Shaping a nanobody against UPF0102 protein Msil_0293

This site on Msil_0293, a UPF0102 protein from Methylocella silvestris, posed two chemical problems. A largely nonpolar helical surface had to be covered, while the neighboring strand and loops exposed backbone groups that need hydrogen-bond partners once water is displaced.

Target sequence: MRDADDRRAALWQGRMAERAAILALRLKRYAILERGYRIHGGEIDIIARRGDTIAFVEVKARPTMDGALQSITPQKRRRICRAARVWLASHPYAAAMTLRGDAVFVAPWRWPHHVAAAVELDFG

Starting nanobody: QLQLVESGGGLVQAGGSLRLSCTASGSTFFMGWFRQGPGKEREFVAVILGFGGTDYYVDSVKGRFTISRDNAKNTLYLQMNSLKSEDTAVYYCAATNVTNASKKYWGKGTRVTVSS

Here is the predicted structure of the unmutated complex.
Amino acid sequence: MRDADDRRAALWQGRMAERAAILALRLKRYAILERGYRIHGGEIDIIARRGDTIAFVEVKARPTMDGALQSITPQKRRRICRAARVWLASHPYAAAMTLRGDAVFVAPWRWPHHVAAAVELDFG
Amino acid sequence: QLQLVESGGGLVQAGGSLRLSCTASGSTFFMGWFRQGPGKEREFVAVILGFGGTDYYVDSVKGRFTISRDNAKNTLYLQMNSLKSEDTAVYYCAATNVTNASKKYWGKGTRVTVSS
């Protein structure tokens, strides 16, 4: 019961954080191309486009915006890159565009903090 | 630092053909062609994935242009058939490095002139 309630609460926070990130990106005039993109061994929370840029976005929920922002772990970076590679294979036109790996940090009662180029894209 | 060198441009009559080449100094994930006509902005032409799989073309060249690559030689090709005067442009090779796909590299360009 408690584990189920904790998982439900975490899913709600994840959805709220994703919604907040999407709103912040839309206000910056990004079009949202994918939400919750998943493949075997990888995932990307949001794939967005603005002009000639494709952003592969990781959303990180935090209890506060105080203190240093945590880096994207090497494991998470690998999963993001794996998913991005698969997405690009089905959207080859994206080579004509600028590719970027981003993070959006979300905390209660604070505006989302969008960090461009927070994730290095390594497809090797 | 990825370096790209184009070749194969020239003067050709409308309806004719040309084959462009671009050699990369290292491994690439995406390679593609862009062009810039007189008084125009640089525009996308075609792209191909690093393993020779999926390609994609701008509508105005579909059926006339064919992109391909030789991974062993790190070389990209553009076969341009049924050339039209509006294809006149400087053609640029572009690629992304496999280990840092956020960085796009450009060649110096090769001129294609299509005469009436």

All structures and outcomes here were computed, and none was tested experimentally. Numbering is sequential along each chain, not by an antibody scheme, and residues belong to the nanobody unless assigned to the target. Each mutant was made from and compared with the incumbent, the best design so far.

1. Ser102Tyr was strongly disfavored by the calculation. In the third binding loop, CDR3, Ser102 had hydrogen-bonded to the backbone of target Leu99. With tyrosine no reliable pose emerged, perhaps because the ring could not fit so close to the target's main chain.

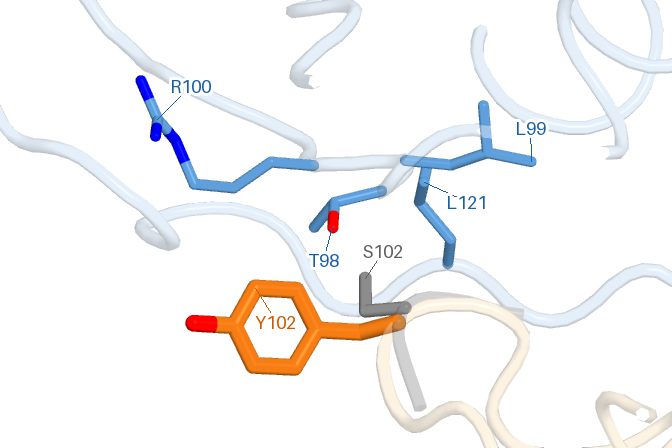
Ser102Tyr near target Leu99, Arg100 and Leu121, with the old side chain gray, the new one orange and target residues blue. These views use one predicted model apiece and draw its polar contacts as dashes; some don't hold up in repeat predictions, and the text doesn't count them.

2. Phe30Thr + Phe51Tyr was expected to hurt badly. Phe30, in CDR1, had rested on target Leu88 and Ala95, whereas Phe51, in CDR2, only grazed target Arg85. The mutant could not be placed with confidence. Lost nonpolar cover at position 30 was a plausible cause, though neither swap was tested alone.

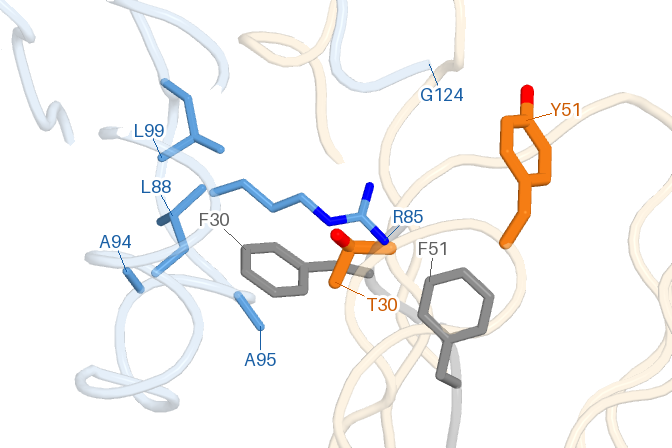
Phe30Thr + Phe51Tyr with target Arg85, Leu88 and Ala95.

3. Phe29Trp was superior by the score and became the incumbent. Phenylalanine had touched target Arg85 and Phe123; tryptophan left the arginine, kept Phe123 and reached target Leu88 and Ala95. The larger indole apparently bridged the helical surface and terminal loop better. Nearby, Phe30 traded target Leu88 for Ala96, and Leu49 moved from target Ala89 to Ala95, which Val47 released.

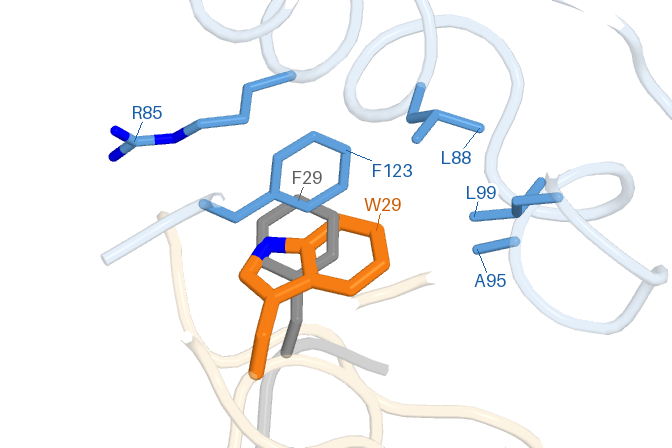
Phe29Trp among target Arg85, Leu88, Ala95 and Phe123.

4. Phe51Glu + Lys104Tyr was predicted to be very damaging. Phe51 had lacked a steady partner, but Lys104 had hydrogen-bonded to the backbone of target Met97. The pose became uncertain, possibly because tyrosine could not replace that flexible donor, although the new negative charge may also have mattered.

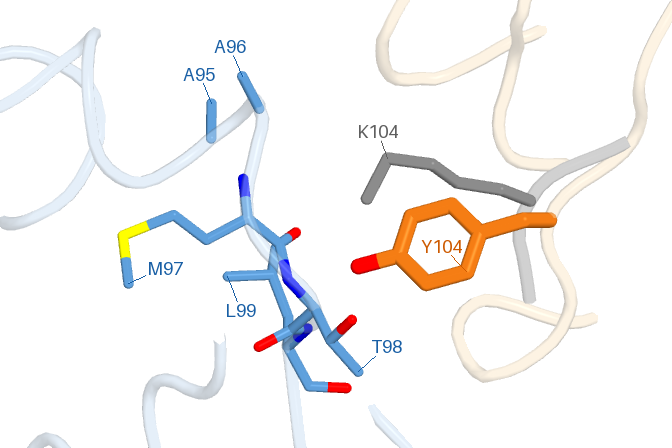
Lys104Tyr laid onto the earlier pose, near target Ala96 and Met97.

5. Asp55Leu + Val98His was far inferior by the score. Position 55 made no lasting contact in either form. Val98 had formed backbone hydrogen bonds with target Phe123 and Gly124; histidine still touched Gly124 but lost the bond to it. Phe44, Leu49 and Thr54 also lost helical contacts, suggesting a disturbance across the interface.

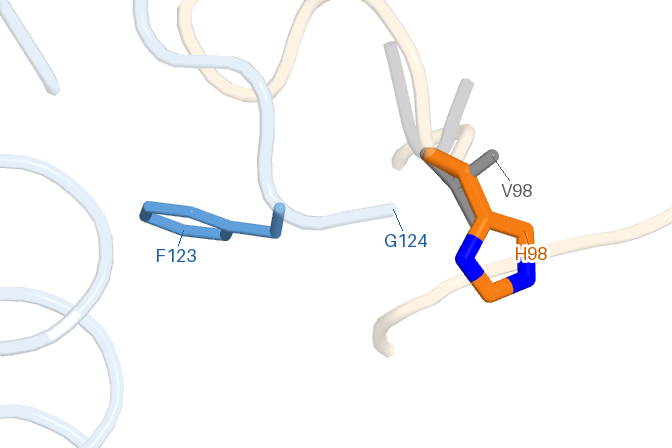
Val98His beside target Phe123 and Gly124.

6. Trp29Phe + Leu49Phe was computed to be highly unfavorable. Trp29 and Leu49 had shared target Ala95, and without them no dependable pose was found. Since the starting design had docked with Phe29, the likely difficulty was an aromatic ring crowding the helical surface at position 49.

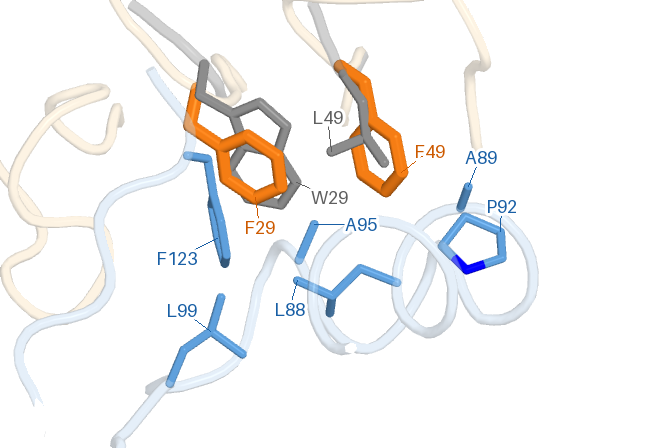
Trp29Phe + Leu49Phe with target Leu88, Pro92, Ala95 and Phe123.

7. Phe30Met + Thr54Tyr was predicted to be tolerated, without displacing the incumbent. Methionine covered target Ala95 and Ala96 as phenylalanine had, so that contact seemed not to require a ring. Position 54 shifted from target Pro92 to Ala89. Val47 gained target Ala96 while Lys104 lost its bond to target Met97, changes that may have canceled out.

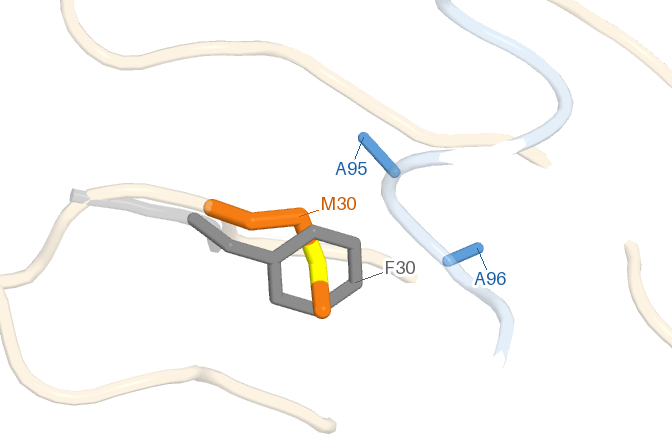
Phe30Met against target Ala95 and Ala96.

8. For Trp29Leu + Ser102Lys, the computed result was very unfavorable. The swaps removed both the indole spanning target Leu88, Ala95 and Phe123 and the hydroxyl bonded to target Leu99. No trustworthy pose remained, and either loss could have been responsible.

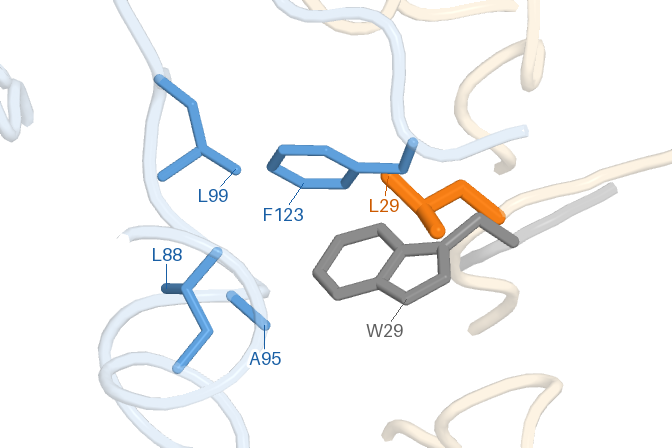
Trp29Leu laid onto the earlier pose, near target Leu88, Ala95 and Phe123.

9. Val98Ser + Thr99Gly was heavily disfavored by the calculation. Ser98 retained the backbone bonds to target Phe123 and Gly124 but lacked valine's packing on Gly124, and Leu49 lost target Ala95. Position 99 still only brushed the target. Valine and threonine favor an extended backbone, so replacing them may have loosened the loop.

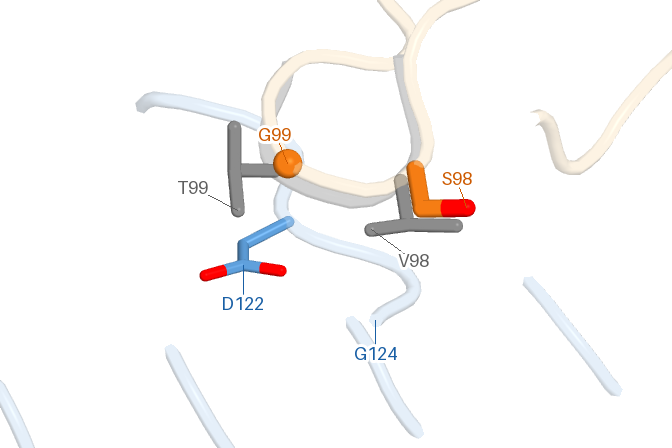
Val98Ser + Thr99Gly beside target Asp122 and Gly124.

10. Asp55Leu + Ala101Trp was expected to hurt severely. Ala101 had paired with the backbone of target Leu121 and touched target Phe123. The mutant had no convincing pose. Because mutant 5 had kept a pose with Leu55, an oversized side chain at position 101 was the likelier cause.

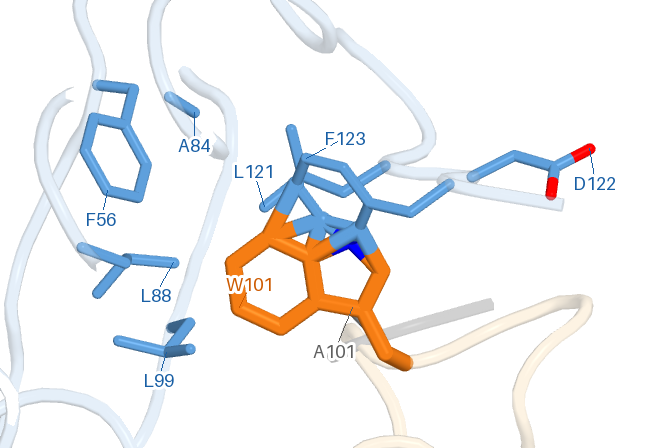
Ala101Trp among target Leu88, Leu99, Leu121 and Phe123.

11. Thr99Tyr was about level by the score and was not kept. Threonine had skimmed target Glu120, Leu121 and Asp122, whereas tyrosine lay against target Gly124. There seemed to be room for a large side chain, but little reward for this contact.

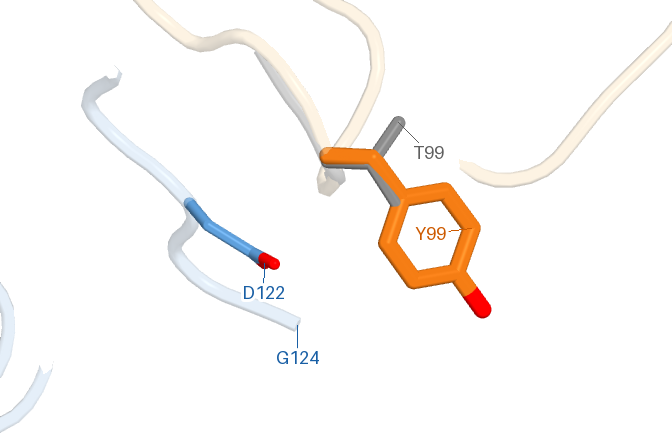
Thr99Tyr near target Asp122 and Gly124.

12. Phe51Gln + Thr54Val was favored by the calculation, and both swaps were carried forward. Position 51 remained without a steady partner. Valine, with a methyl in place of threonine's hydroxyl, kept target Pro92 and added Ala89, plausibly a better match to that nonpolar patch. Lys104 also gained a bond to the backbone of target Ala95 and contact with Ala96. Neither swap could be credited alone.

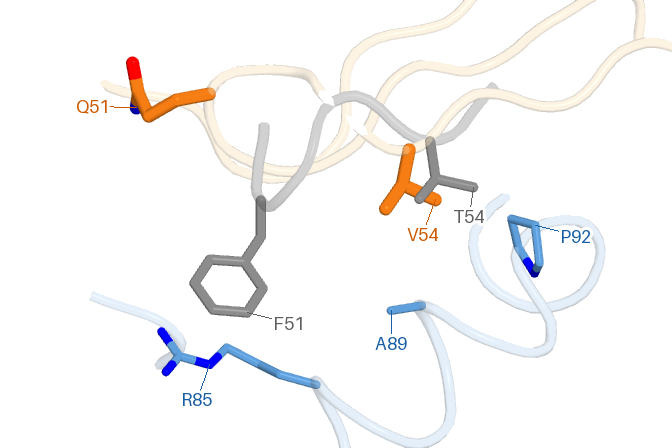
Phe51Gln + Thr54Val with target Arg85, Ala89 and Pro92.

13. Leu49Glu + Thr99Ser was predicted to be severely damaging. Leu49 had covered target Pro92 and Ala95, while Thr99 had made only glancing contact. The pose was no longer well defined. Burying a carboxylate on nonpolar surface was probably costly, though losing threonine's branch could have contributed.

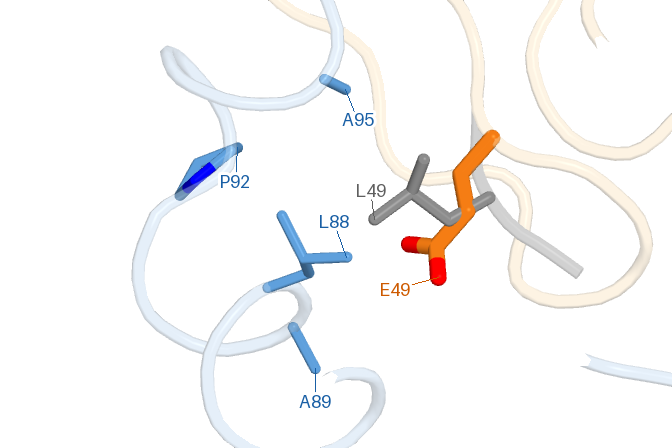
Leu49Glu facing target Leu88, Ala89, Pro92 and Ala95.

14. Thr99Arg + Ala101Ile was predicted to be advantageous and gave the new incumbent. Where threonine had hardly touched, arginine formed a salt bridge with target Asp122. Isoleucine preserved the backbone bond to target Leu121 and extended alanine's packing from target Phe123 to Leu99 and Leu121, apparently filling a space too small for tryptophan. The gain could have come from either swap or both.

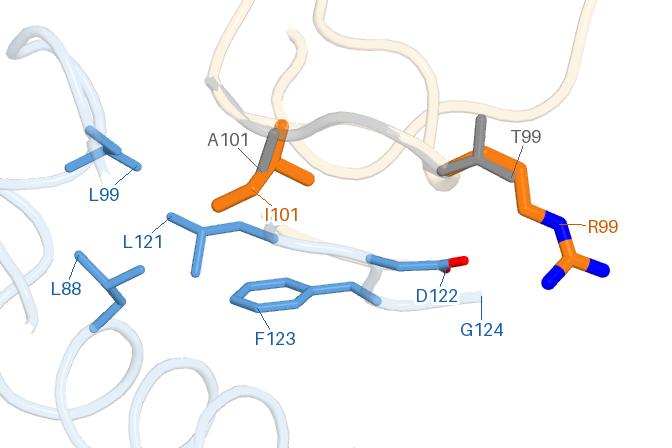
Thr99Arg + Ala101Ile with target Leu99, Leu121, Asp122 and Phe123.

15. Val98Phe + Ser102Leu was greatly inferior by the score. Val98 had fitted against target Phe123 and Gly124, and Ser102 had bonded to target Leu99. No secure pose was obtained, perhaps because both swaps added bulk where the chains ran close together, and one removed a hydrogen-bonding group.

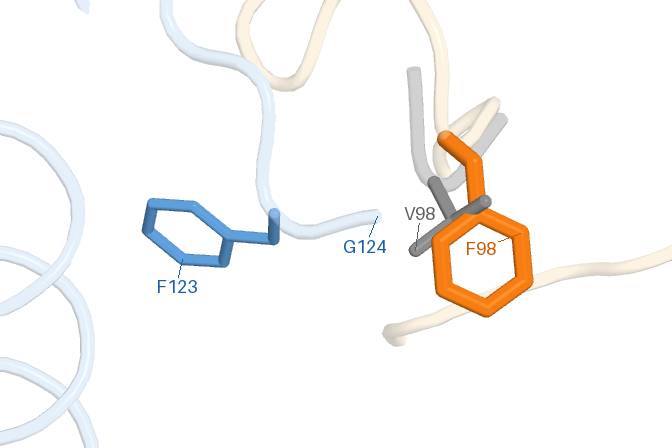
Val98Phe laid onto the earlier pose, beside target Phe123 and Gly124.

16. Trp29Phe + Val54Ser was computed to be unfavorable. In the incumbent, Trp29 reached target Leu88, Ala95, Leu99 and Phe123; phenylalanine kept only Leu88 and Phe123. Ser54 stayed on target Pro92 and exchanged packing on target Ala89 for a bond to its backbone, while Leu49 gained contact with that alanine. These additions apparently did not repay the lost packing.

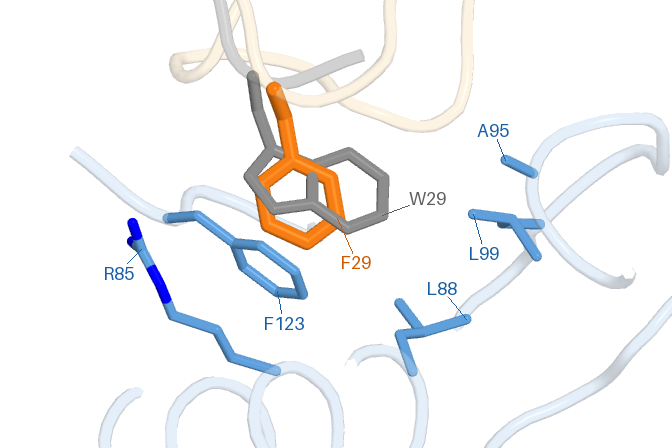
Trp29Phe among target Leu88, Ala95, Leu99 and Phe123.

17. Trp29Tyr + Val98Leu was expected to hurt. Tyrosine, like phenylalanine, missed target Ala95 and Leu99, and Lys104 lost its packing on target Ala96. Leucine reproduced valine's contacts, which pointed toward position 29 without proving it responsible.

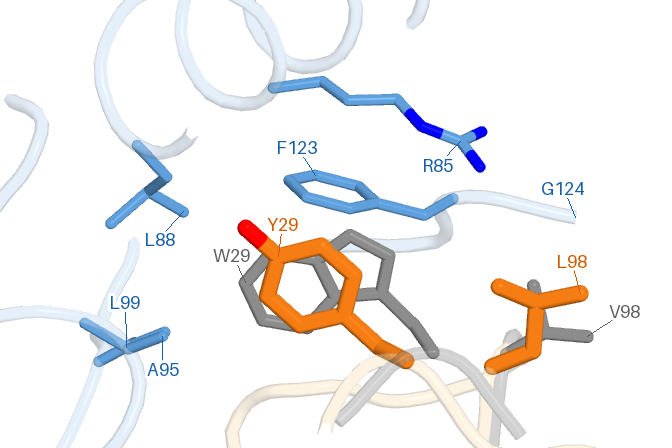
Trp29Tyr + Val98Leu with target Leu88, Ala95, Leu99, Phe123 and Gly124.

18. Tyr56Trp was computed to be roughly neutral, so the incumbent stayed. Either ring lay against target Pro92 and Tyr93, suggesting that tyrosine already covered this patch adequately. A new contact between Phe34 and target Ala96 brought no clear benefit.

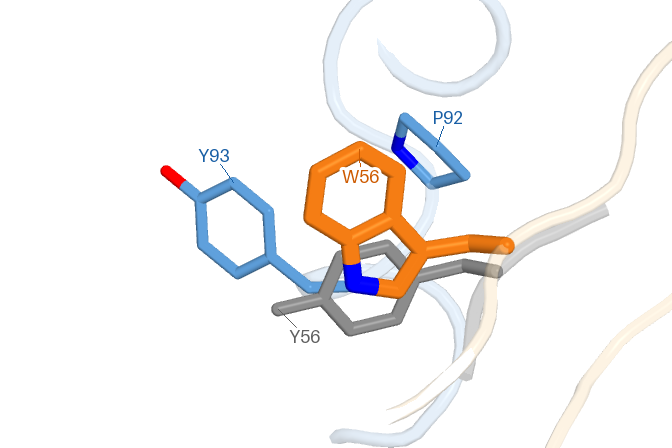
Tyr56Trp against target Pro92 and Tyr93.

The best design overall was mutant 14, carrying Phe29Trp + Phe51Gln + Thr54Val + Thr99Arg + Ala101Ile. It was far superior to the start by the score, and its interface was predicted with confidence.

Final nanobody: QLQLVESGGGLVQAGGSLRLSCTASGSTWFMGWFRQGPGKEREFVAVILGQGGVDYYVDSVKGRFTISRDNAKNTLYLQMNSLKSEDTAVYYCAATNVRNISKKYWGKGTRVTVSS

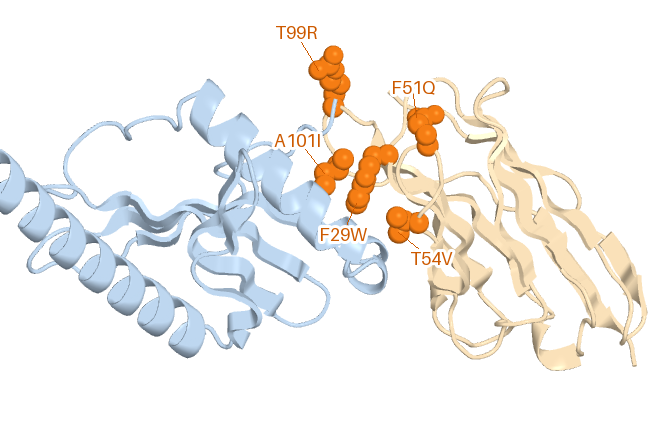
The whole final complex, with the target pale blue, the nanobody pale orange and side chains that differ from the start as orange spheres.

Over the helical surface, the predictions favored nonpolar cover. Tryptophan at position 29, the only swap to improve the design alone, linked target Leu88 and Ala95 with Leu99 and Phe123. Around it, they favored leucine at 49 and valine at 54, and accepted phenylalanine or methionine at 30 and tyrosine or tryptophan at 56.

Along the target's strand and loops, they favored backbone pairing through medium-sized aliphatic residues, Val98 and Ile101, with Arg99 opposite target Asp122 and with Ser102 and Lys104 bonding to the target's main chain. The changes to avoid, mostly inferred from paired swaps, were smaller residues at 29, threonine at 30, a charge or ring at 49, polar or aromatic residues at 98, tryptophan at 101, and bulky replacements at 102 or 104.